Mutating a nanobody against glycine cleavage system H protein

The most distinctive residue at this site is the lysine that carries the lipoyl cofactor in bacterial glycine cleavage system H protein, our target. The binder is a nanobody, numbered sequentially along its chain rather than by an antibody scheme. Structures and outcomes here are all model predictions, so experiments might show something different.

Target sequence: MPSPDDRRYLESHEWHKPEGDLITIGLSQFAVDELADVTYVEFTQAEGAIKAGESFGEIESVKATSDLYCGVDGTIVETNQQVIDNPALVNEDPFGSGWLIRVKPDAADAVEKLMAAEDYDKQAEG

Starting nanobody: QVQLVESGGGLVQVGGSLRLSCVVSGSVFGLTPVGWYRQAPGKRREMVADIGVLDKINYAGSVKGRFTISRDNAKKTSYLQMNNVKPEDTGVYYCRLWTLFDYWGQGTQVTVSS

In silico complex, binder last:
């Protein structure tokens, strides 16, 4: 059950994976399991500036509605239309096809200050 | 079961100080965002202070410079230090934790007297 170590994590459970010049952001398996069946995903904007700590959208499940937070300064360049059309994808593949947004970071090393997978796993387990 | 329990409320003189505590018990999935809200009689509940994602701190304009929010993760506790209190600070103070699920405490009364 270790979270992937090729990405960094926020305390609010969003993973941030460098992929080329972009950072892909999604939710960890732990958060998705706690939310249960995801029914709706909404993004505040399809593209545009975003600051670290700012919400980029919200996710709704059978249990709750939760805000989605970005851990880096940059520009949102893509939102995942597939999870808007089929929110269950977040449950099925949270670290892969269930990704949420892609951001062009202001700084190349933006994710390095976020939590590594080992530290995130310790916090998520309580 | 997650519970948020506020303490430290009571009667305080105008210009005085009071420290509120909010202890989180149970299994939680993060300790931010966390914050303090208040409700005066006949008024809507309003944000006082919060610690957001990446430890970004926000204050309501009416309390900035007088109140300080902090947290101690080892104790699963957040604090609101209230200095130089004014009559308009009177109300029930609630803590809120909303990392993944939205939790509220039951509140603690603060009454500022002249």
């Amino acid at each position: 059950m270790p979270s992937p170590d090729d990405r960094r994590y926020l305390e609010s459970h969003e993973w941030h994976k460098p992929e080329g010049d972009l950072i892909t952001i999604g939710l960890s398996q732990f958060a998705v399991d706690e939310l249960a069946d995801v029914t709706y995903v909404e993004f505040t904007q399809a593209e545009g500036a975003i600051k670290a700590g700012e919400s980029f959208g919200e996710i709704e499940s059978v249990k709750a509605t939760s805000d989605l937070y970005c851990g880096v300064d940059g520009t949102i360049v893509e939102t995942n239309q597939q999870v808007i059309d089929n929110p269950a994808l977040v449950n099925e593949d949270p670290f892969g096809s269930g990704w949420l947004i892609r951001v062009k970071p202001d700084a190349a090393d933006a994710v390095e200050k976020l939590m590594a997978a080992e530290d995130y796993d310790k916090q998520a387990e309580g | 079961q997650v519970q948020l329990v506020e303490s430290g409320g009571g009667l305080v003189q105008v210009g005085g100080s009071l420290r509120l505590s909010c202890v989180v018990s149970g299994s939680v999935f993060g300790l931010t965002p966390v914050g303090w809200y208040r409700q005066a009689p006949g008024k809507r509940r309003e944000m006082v202070a919060d610690i957001g994602v990446l430890d970004k701190i926000n204050y309501a304009g009416s309390v900035k410079g007088r109140f300080t929010i902090s947290r101690d993760n080892a104790k699963k506790t957040s604090y609101l230090q209230m200095n130089n209190v004014k009559p308009e600070d009177t109300g029930v103070y609630y803590c809120r934790l909303w990392t993944l699920f939205d939790y509220w405490g039951q509140g603690t009364q603060v009454t500022v007297s002249s």

Each mutant is built on, and compared with, the best design so far, which I call the incumbent. Mutations are always in the binder, and target residues are labelled as such.

1. Once V53L is in the sequence, predicted affinity is far lower. V53 in CDR2 rests against target L10, G53 and Y69. Leucine keeps these and reaches target S12, but binder P33 leaves target Y69, and CDR1 loses backbone hydrogen bonds to target H13 and E11. The longer side chain probably pushes the neighbouring loop out of position.

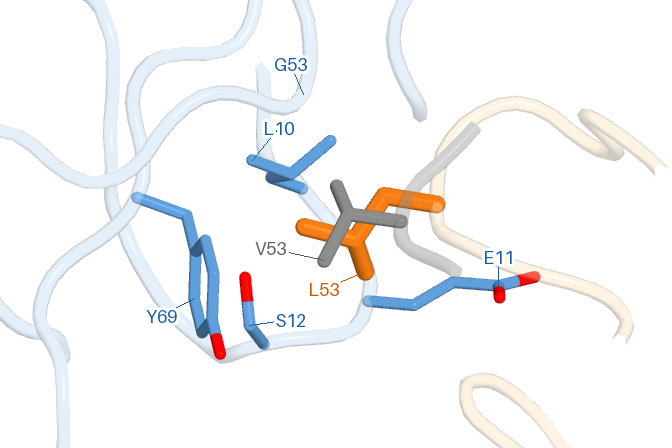
V53L near target L10, S12, G53 and Y69, with the old side chain gray, the new one orange and target residues blue. Only one of the repeated predictions is pictured each time, with dashes for its possible hydrogen bonds; some don't hold up in repeat predictions, and the text doesn't count them.

2. The F29S mutant looks like a better binder than the incumbent in the prediction. This CDR1 position gives up its packing on target E34 but keeps its backbone hydrogen bond to target H13, while binder L100 trades target L35 for H13. A small polar residue may suit this acidic neighbour better than a ring. F29S is carried forward.

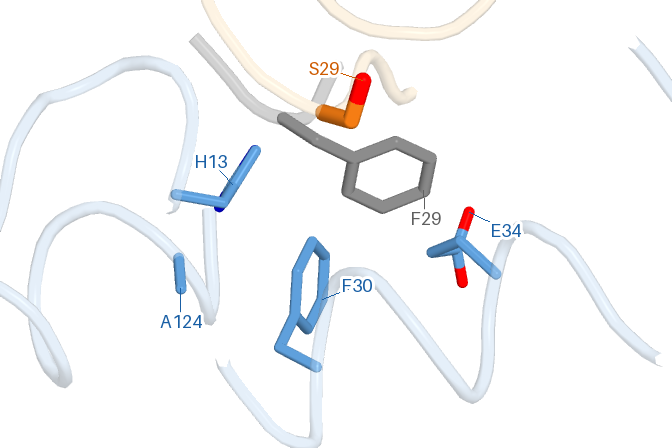
F29S beside target H13, F30 and E34.

3. The modelled interaction of P33E loses a great deal of strength against the incumbent. P33 in CDR1 lies against target Y69, and with glutamate there the complex has no reliable pose. Exchanging a compact, rigid ring for a flexible charge plausibly costs both packing and loop shape.

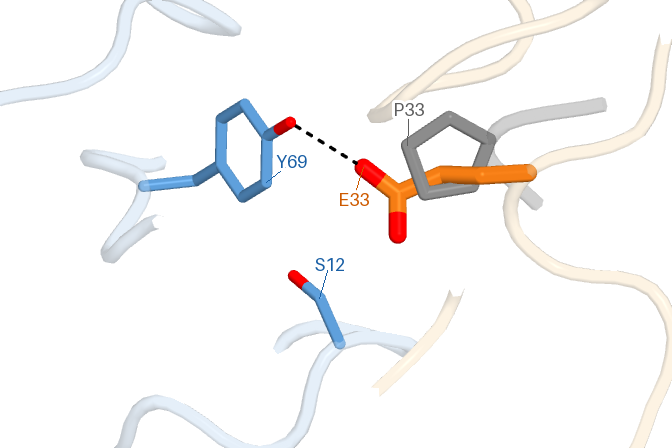
P33E with target S12 and Y69.

4. With L54F/K56W in place, expected affinity drops steeply. In CDR2, L54 nestles among target L10, A52 and G71, while K56 only grazes target A52. The double mutant cannot be placed with confidence. Two large aromatics may be too much here, but neither can be blamed individually.

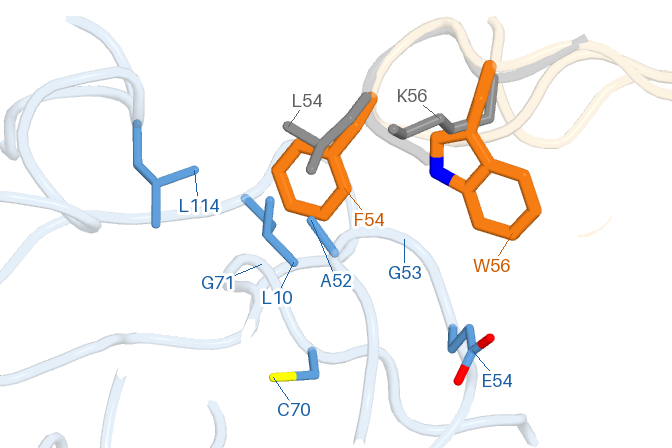
L54F/K56W laid onto the earlier design's pose, near target L10, A52, G53 and G71.

5. F101Y is predicted to bind worse than the incumbent. F101 in CDR3 sits against target E34, A64 and the distinctive lysine, K63. Tyrosine keeps the latter two and swaps packing on E34 for a hydrogen bond to its backbone. That bond perhaps fails to repay the cost of stripping water from the hydroxyl.

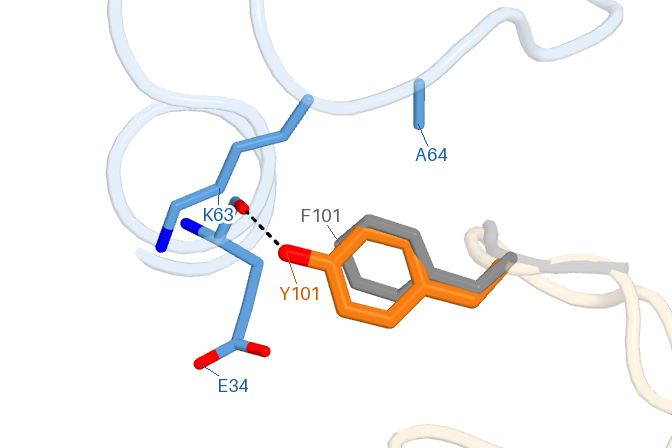
F101Y with target E34, K63 and A64.

6. The computed interaction of L100T is much weaker than the incumbent's. L100 in CDR3 fits against target H13, A31 and E34, and threonine leaves no trustworthy pose. A shorter, more polar side chain presumably cannot fill that space.

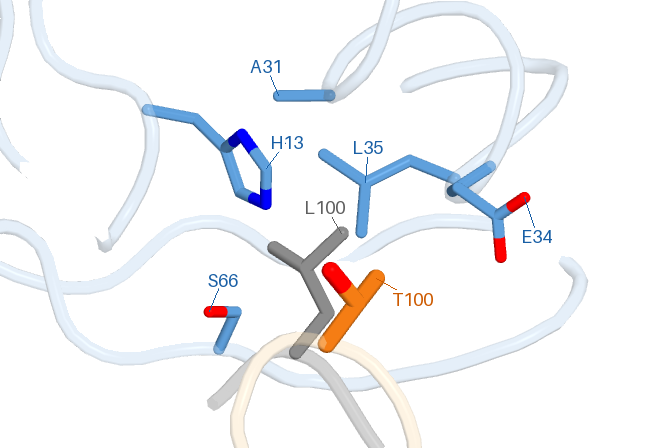
L100T among target H13, A31, E34, L35 and S66.

7. Once W98Y is introduced, predicted affinity falls. W98 in CDR3 just brushes target Y69, and tyrosine makes no consistent target contact. Binder S29 gains packing on target H13 and a backbone hydrogen bond to target Q123, so the contacts hardly explain the loss. Tryptophan might be supporting the binder's own loops.

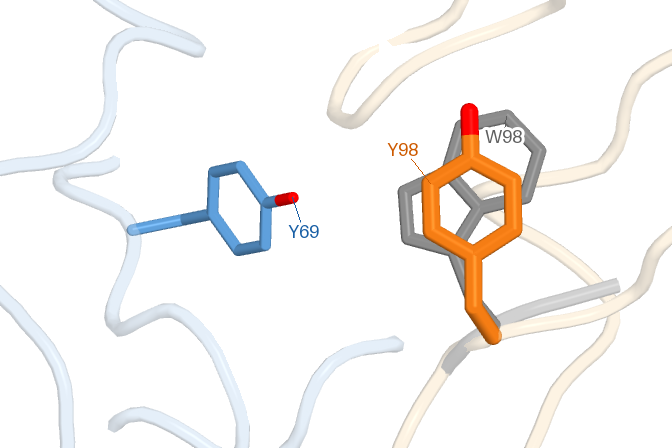
W98Y near target Y69.

8. L31F/T32V looks like a better binder than the incumbent in the model. In CDR1, position 31 keeps its backbone hydrogen bond to target E11, while position 32 goes from hydrogen bonding with E11 to packing against it. Valine could suit the glutamate's nonpolar stem, but neither mutation is tested alone, so the credit belongs to the pair. Both are carried forward.

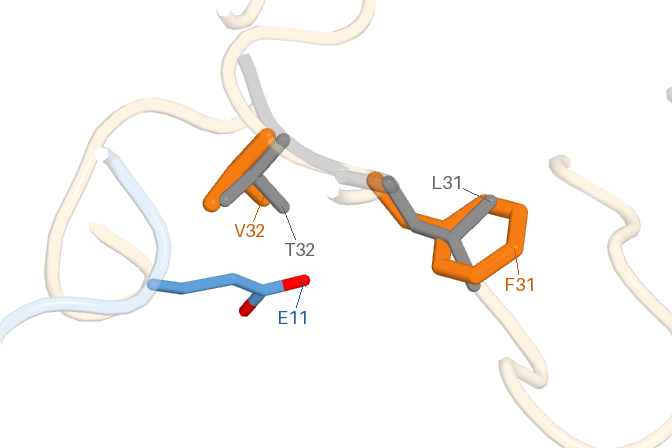
L31F/T32V beside target E11.

9. The interaction made by F101W is predicted to lose strength against the incumbent. Phenylalanine touches target E34, K63 and A64, whereas tryptophan retains only K63. Together with the tyrosine result, this suggests a spot that fits a plain phenyl ring better than a larger, more polar one.

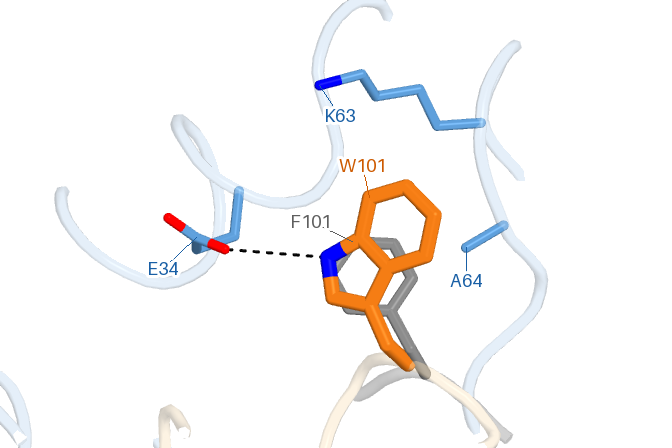
F101W with target E34, K63 and A64.

10. With P33F, computed affinity is far lower. Phenylalanine keeps proline's contact with target Y69 and adds target S12. However, binder S29 and F31 lose their backbone hydrogen bonds to target H13 and E11, and binder F101 leaves target E34. The local gain seems to come at the expense of how CDR1 sits.

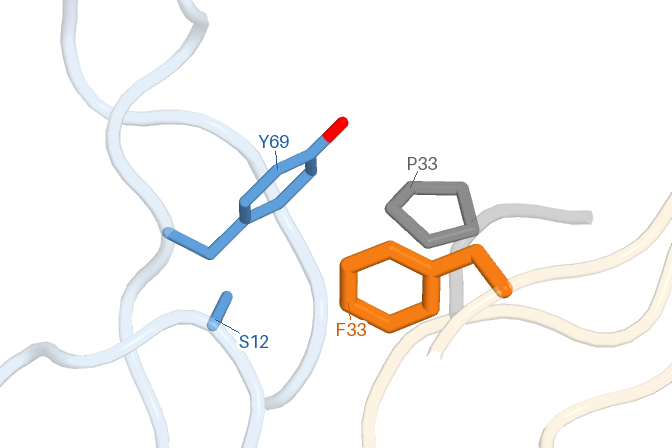
P33F with target S12 and Y69.

11. L100F comes out as a worse predicted binder than the incumbent. The ring keeps leucine's contacts with target H13, A31 and E34 and adds target L35 and S66, but binder F101 loses its hold on target E34. Since threonine also fares badly, leucine may be about the size that lets both CDR3 residues fit.

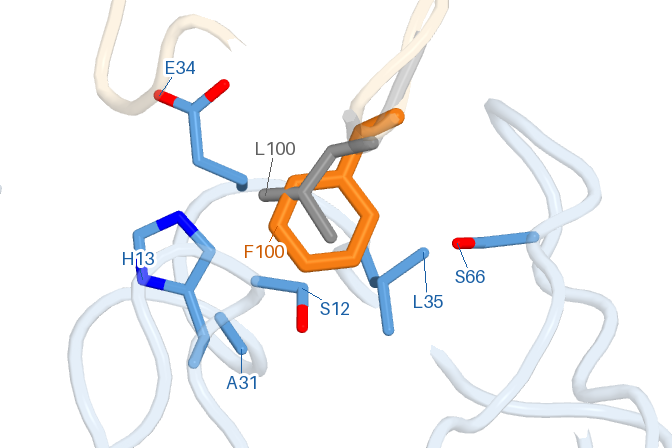
L100F among target H13, A31, E34, L35 and S66.

12. The modelled interaction of K56R keeps about the strength of the incumbent's. Where lysine scarcely reaches target A52, arginine hydrogen bonds to its backbone and leans on target G53. Such contacts at the rim probably gain little over contact with water. K56 stays.

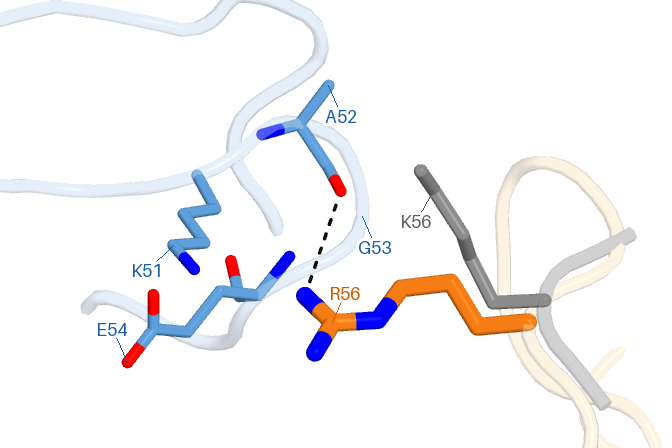
K56R near target A52 and G53.

13. Once G30N/V32Y goes in, expected affinity is much lower. G30 hardly meets target E11, whereas asparagine bonds to its backbone and touches both it and target Q123. Tyrosine, like valine, packs against target E11. Meanwhile binder S29 loses its contact with target F30, and both S29 and F31 lose their backbone hydrogen bonds to the target. Either lost glycine flexibility or added bulk could be distorting CDR1.

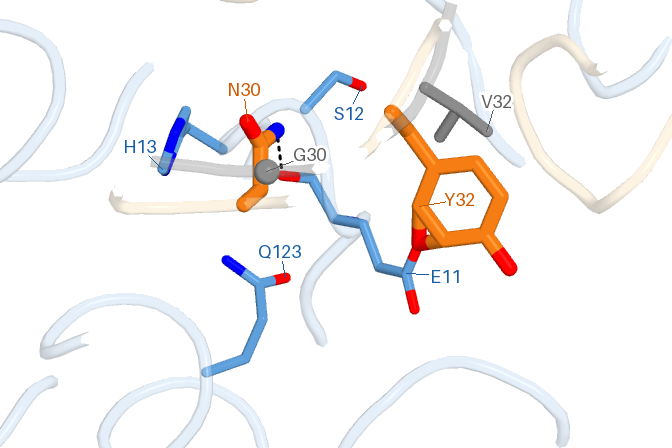
G30N/V32Y near target E11, H13 and Q123.

14. V28P is predicted to be a better binder than the incumbent. Neither valine nor proline holds a target contact at this CDR1 position. Next door, binder S29 gains a hydrogen bond to target E34 and leaves target F30, while binder F31 loses its backbone bond to target E11. The benefit is probably indirect, with proline stiffening the loop in a useful shape. V28P is carried forward.

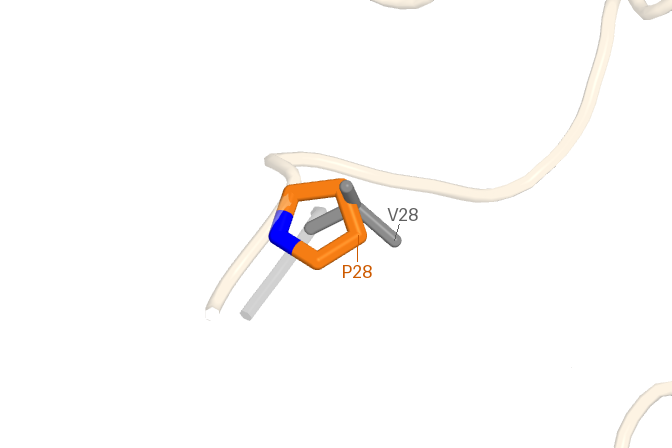
V28P, with no target residue close enough to be drawn.

15. The computed interaction of P33V loses a lot of strength against the incumbent. Valine still meets target Y69, but target E11 loses its salt bridge with binder R71 and its hydrogen bond with binder N73, both framework residues. Even a small nonpolar replacement fares poorly, which points to proline's backbone constraint as the likely requirement.

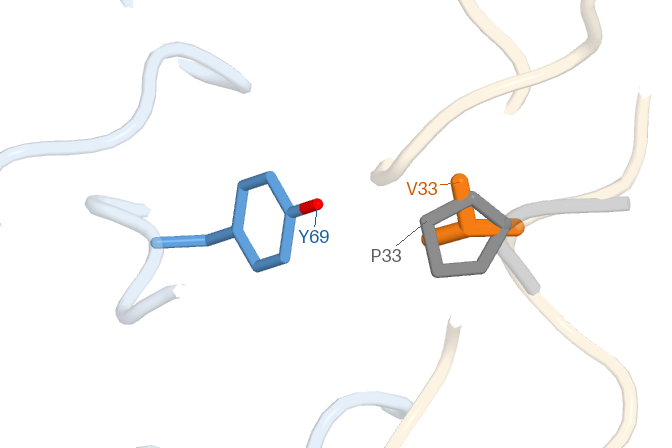
P33V against target Y69.

16. With P33R/L100K, predicted affinity falls a long way. Proline on target Y69 and leucine on target H13, A31 and E34 both give way to long cations, and no dependable pose emerges. Nearby target glutamates evidently do not ensure that positive charge helps, though the two mutations' effects cannot be separated.

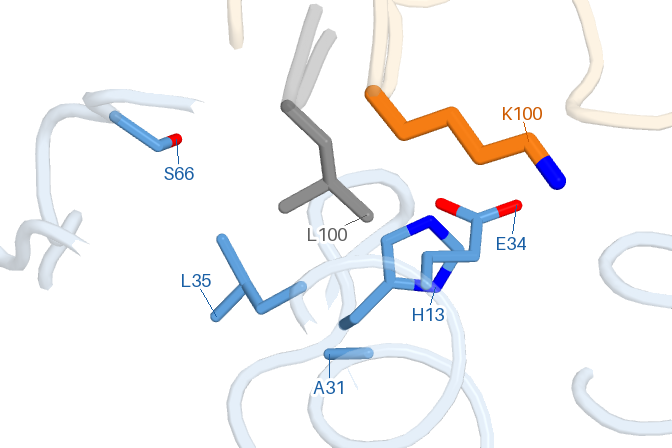
L100K from this double mutant, near target H13, A31, E34, L35 and S66.

17. V32N/F101E looks like a far worse binder than the incumbent in the prediction. Asparagine still packs on target E11, but glutamate loses phenylalanine's packing on target E34, K63 and A64 and puts a negative charge near E34. Binder D55 also ends up near target E11, which loses its bond to binder N73. Repulsion is a plausible contributor, although neither mutation is isolated.

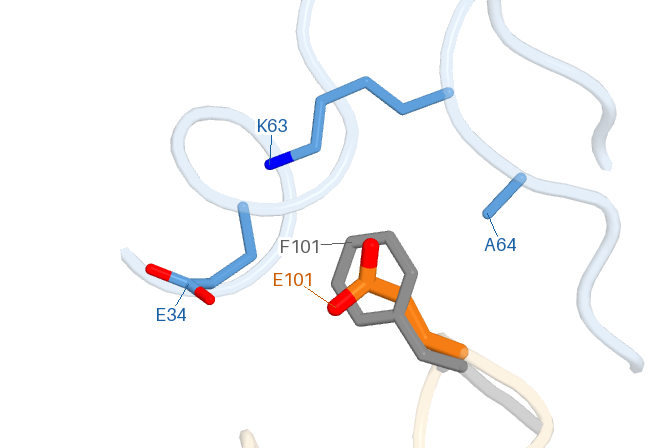
F101E from this double mutant, with target E34, K63 and A64.

The overall best design carries V28P/F29S/L31F/T32V, all in CDR1. It is predicted to bind far better than the starting nanobody, and its modelled interface is confident.

Final nanobody: QVQLVESGGGLVQVGGSLRLSCVVSGSPSGFVPVGWYRQAPGKRREMVADIGVLDKINYAGSVKGRFTISRDNAKKTSYLQMNNVKPEDTGVYYCRLWTLFDYWGQGTQVTVSS

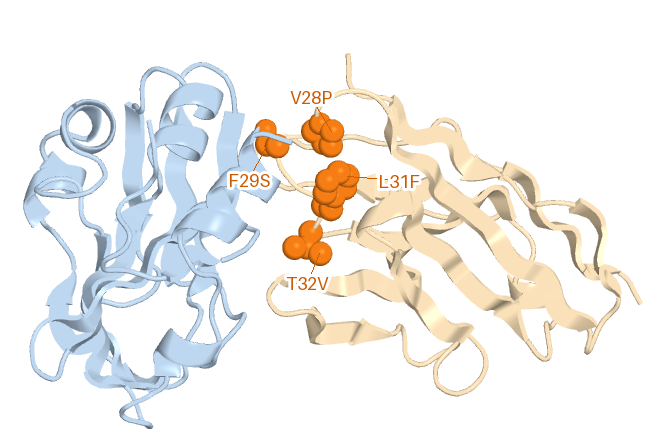
The whole final complex, with the target pale blue, the binder pale orange and side chains that differ from the start as orange spheres.

So what does this target want? The predictions favor closely sized nonpolar side chains at the main packing positions. Binder P33 and V53 cover target Y69, and V53 and L54 meet target L10. In CDR3, leucine at 100 suits target H13, A31 and E34, and phenylalanine at 101 suits target E34, K63 and A64.

Around the target's glutamates, the models favor a small polar residue at binder 29, bonding to target E34 and, through its backbone, to target H13, with proline just before it. They also favor the binder's F31/V32 pair, with framework R71 and N73 holding target E11. Binder W98 is worth keeping despite its slight contact, and position 56 accepts lysine or arginine.

The predictions argue against replacing binder P33, enlarging 53, 100 or 101, shrinking 100 to threonine, or putting charges at the packing positions. Be wary of extra contacts too, since several mutants gain them locally while neighbouring residues lose theirs, and predicted binding ends up weaker.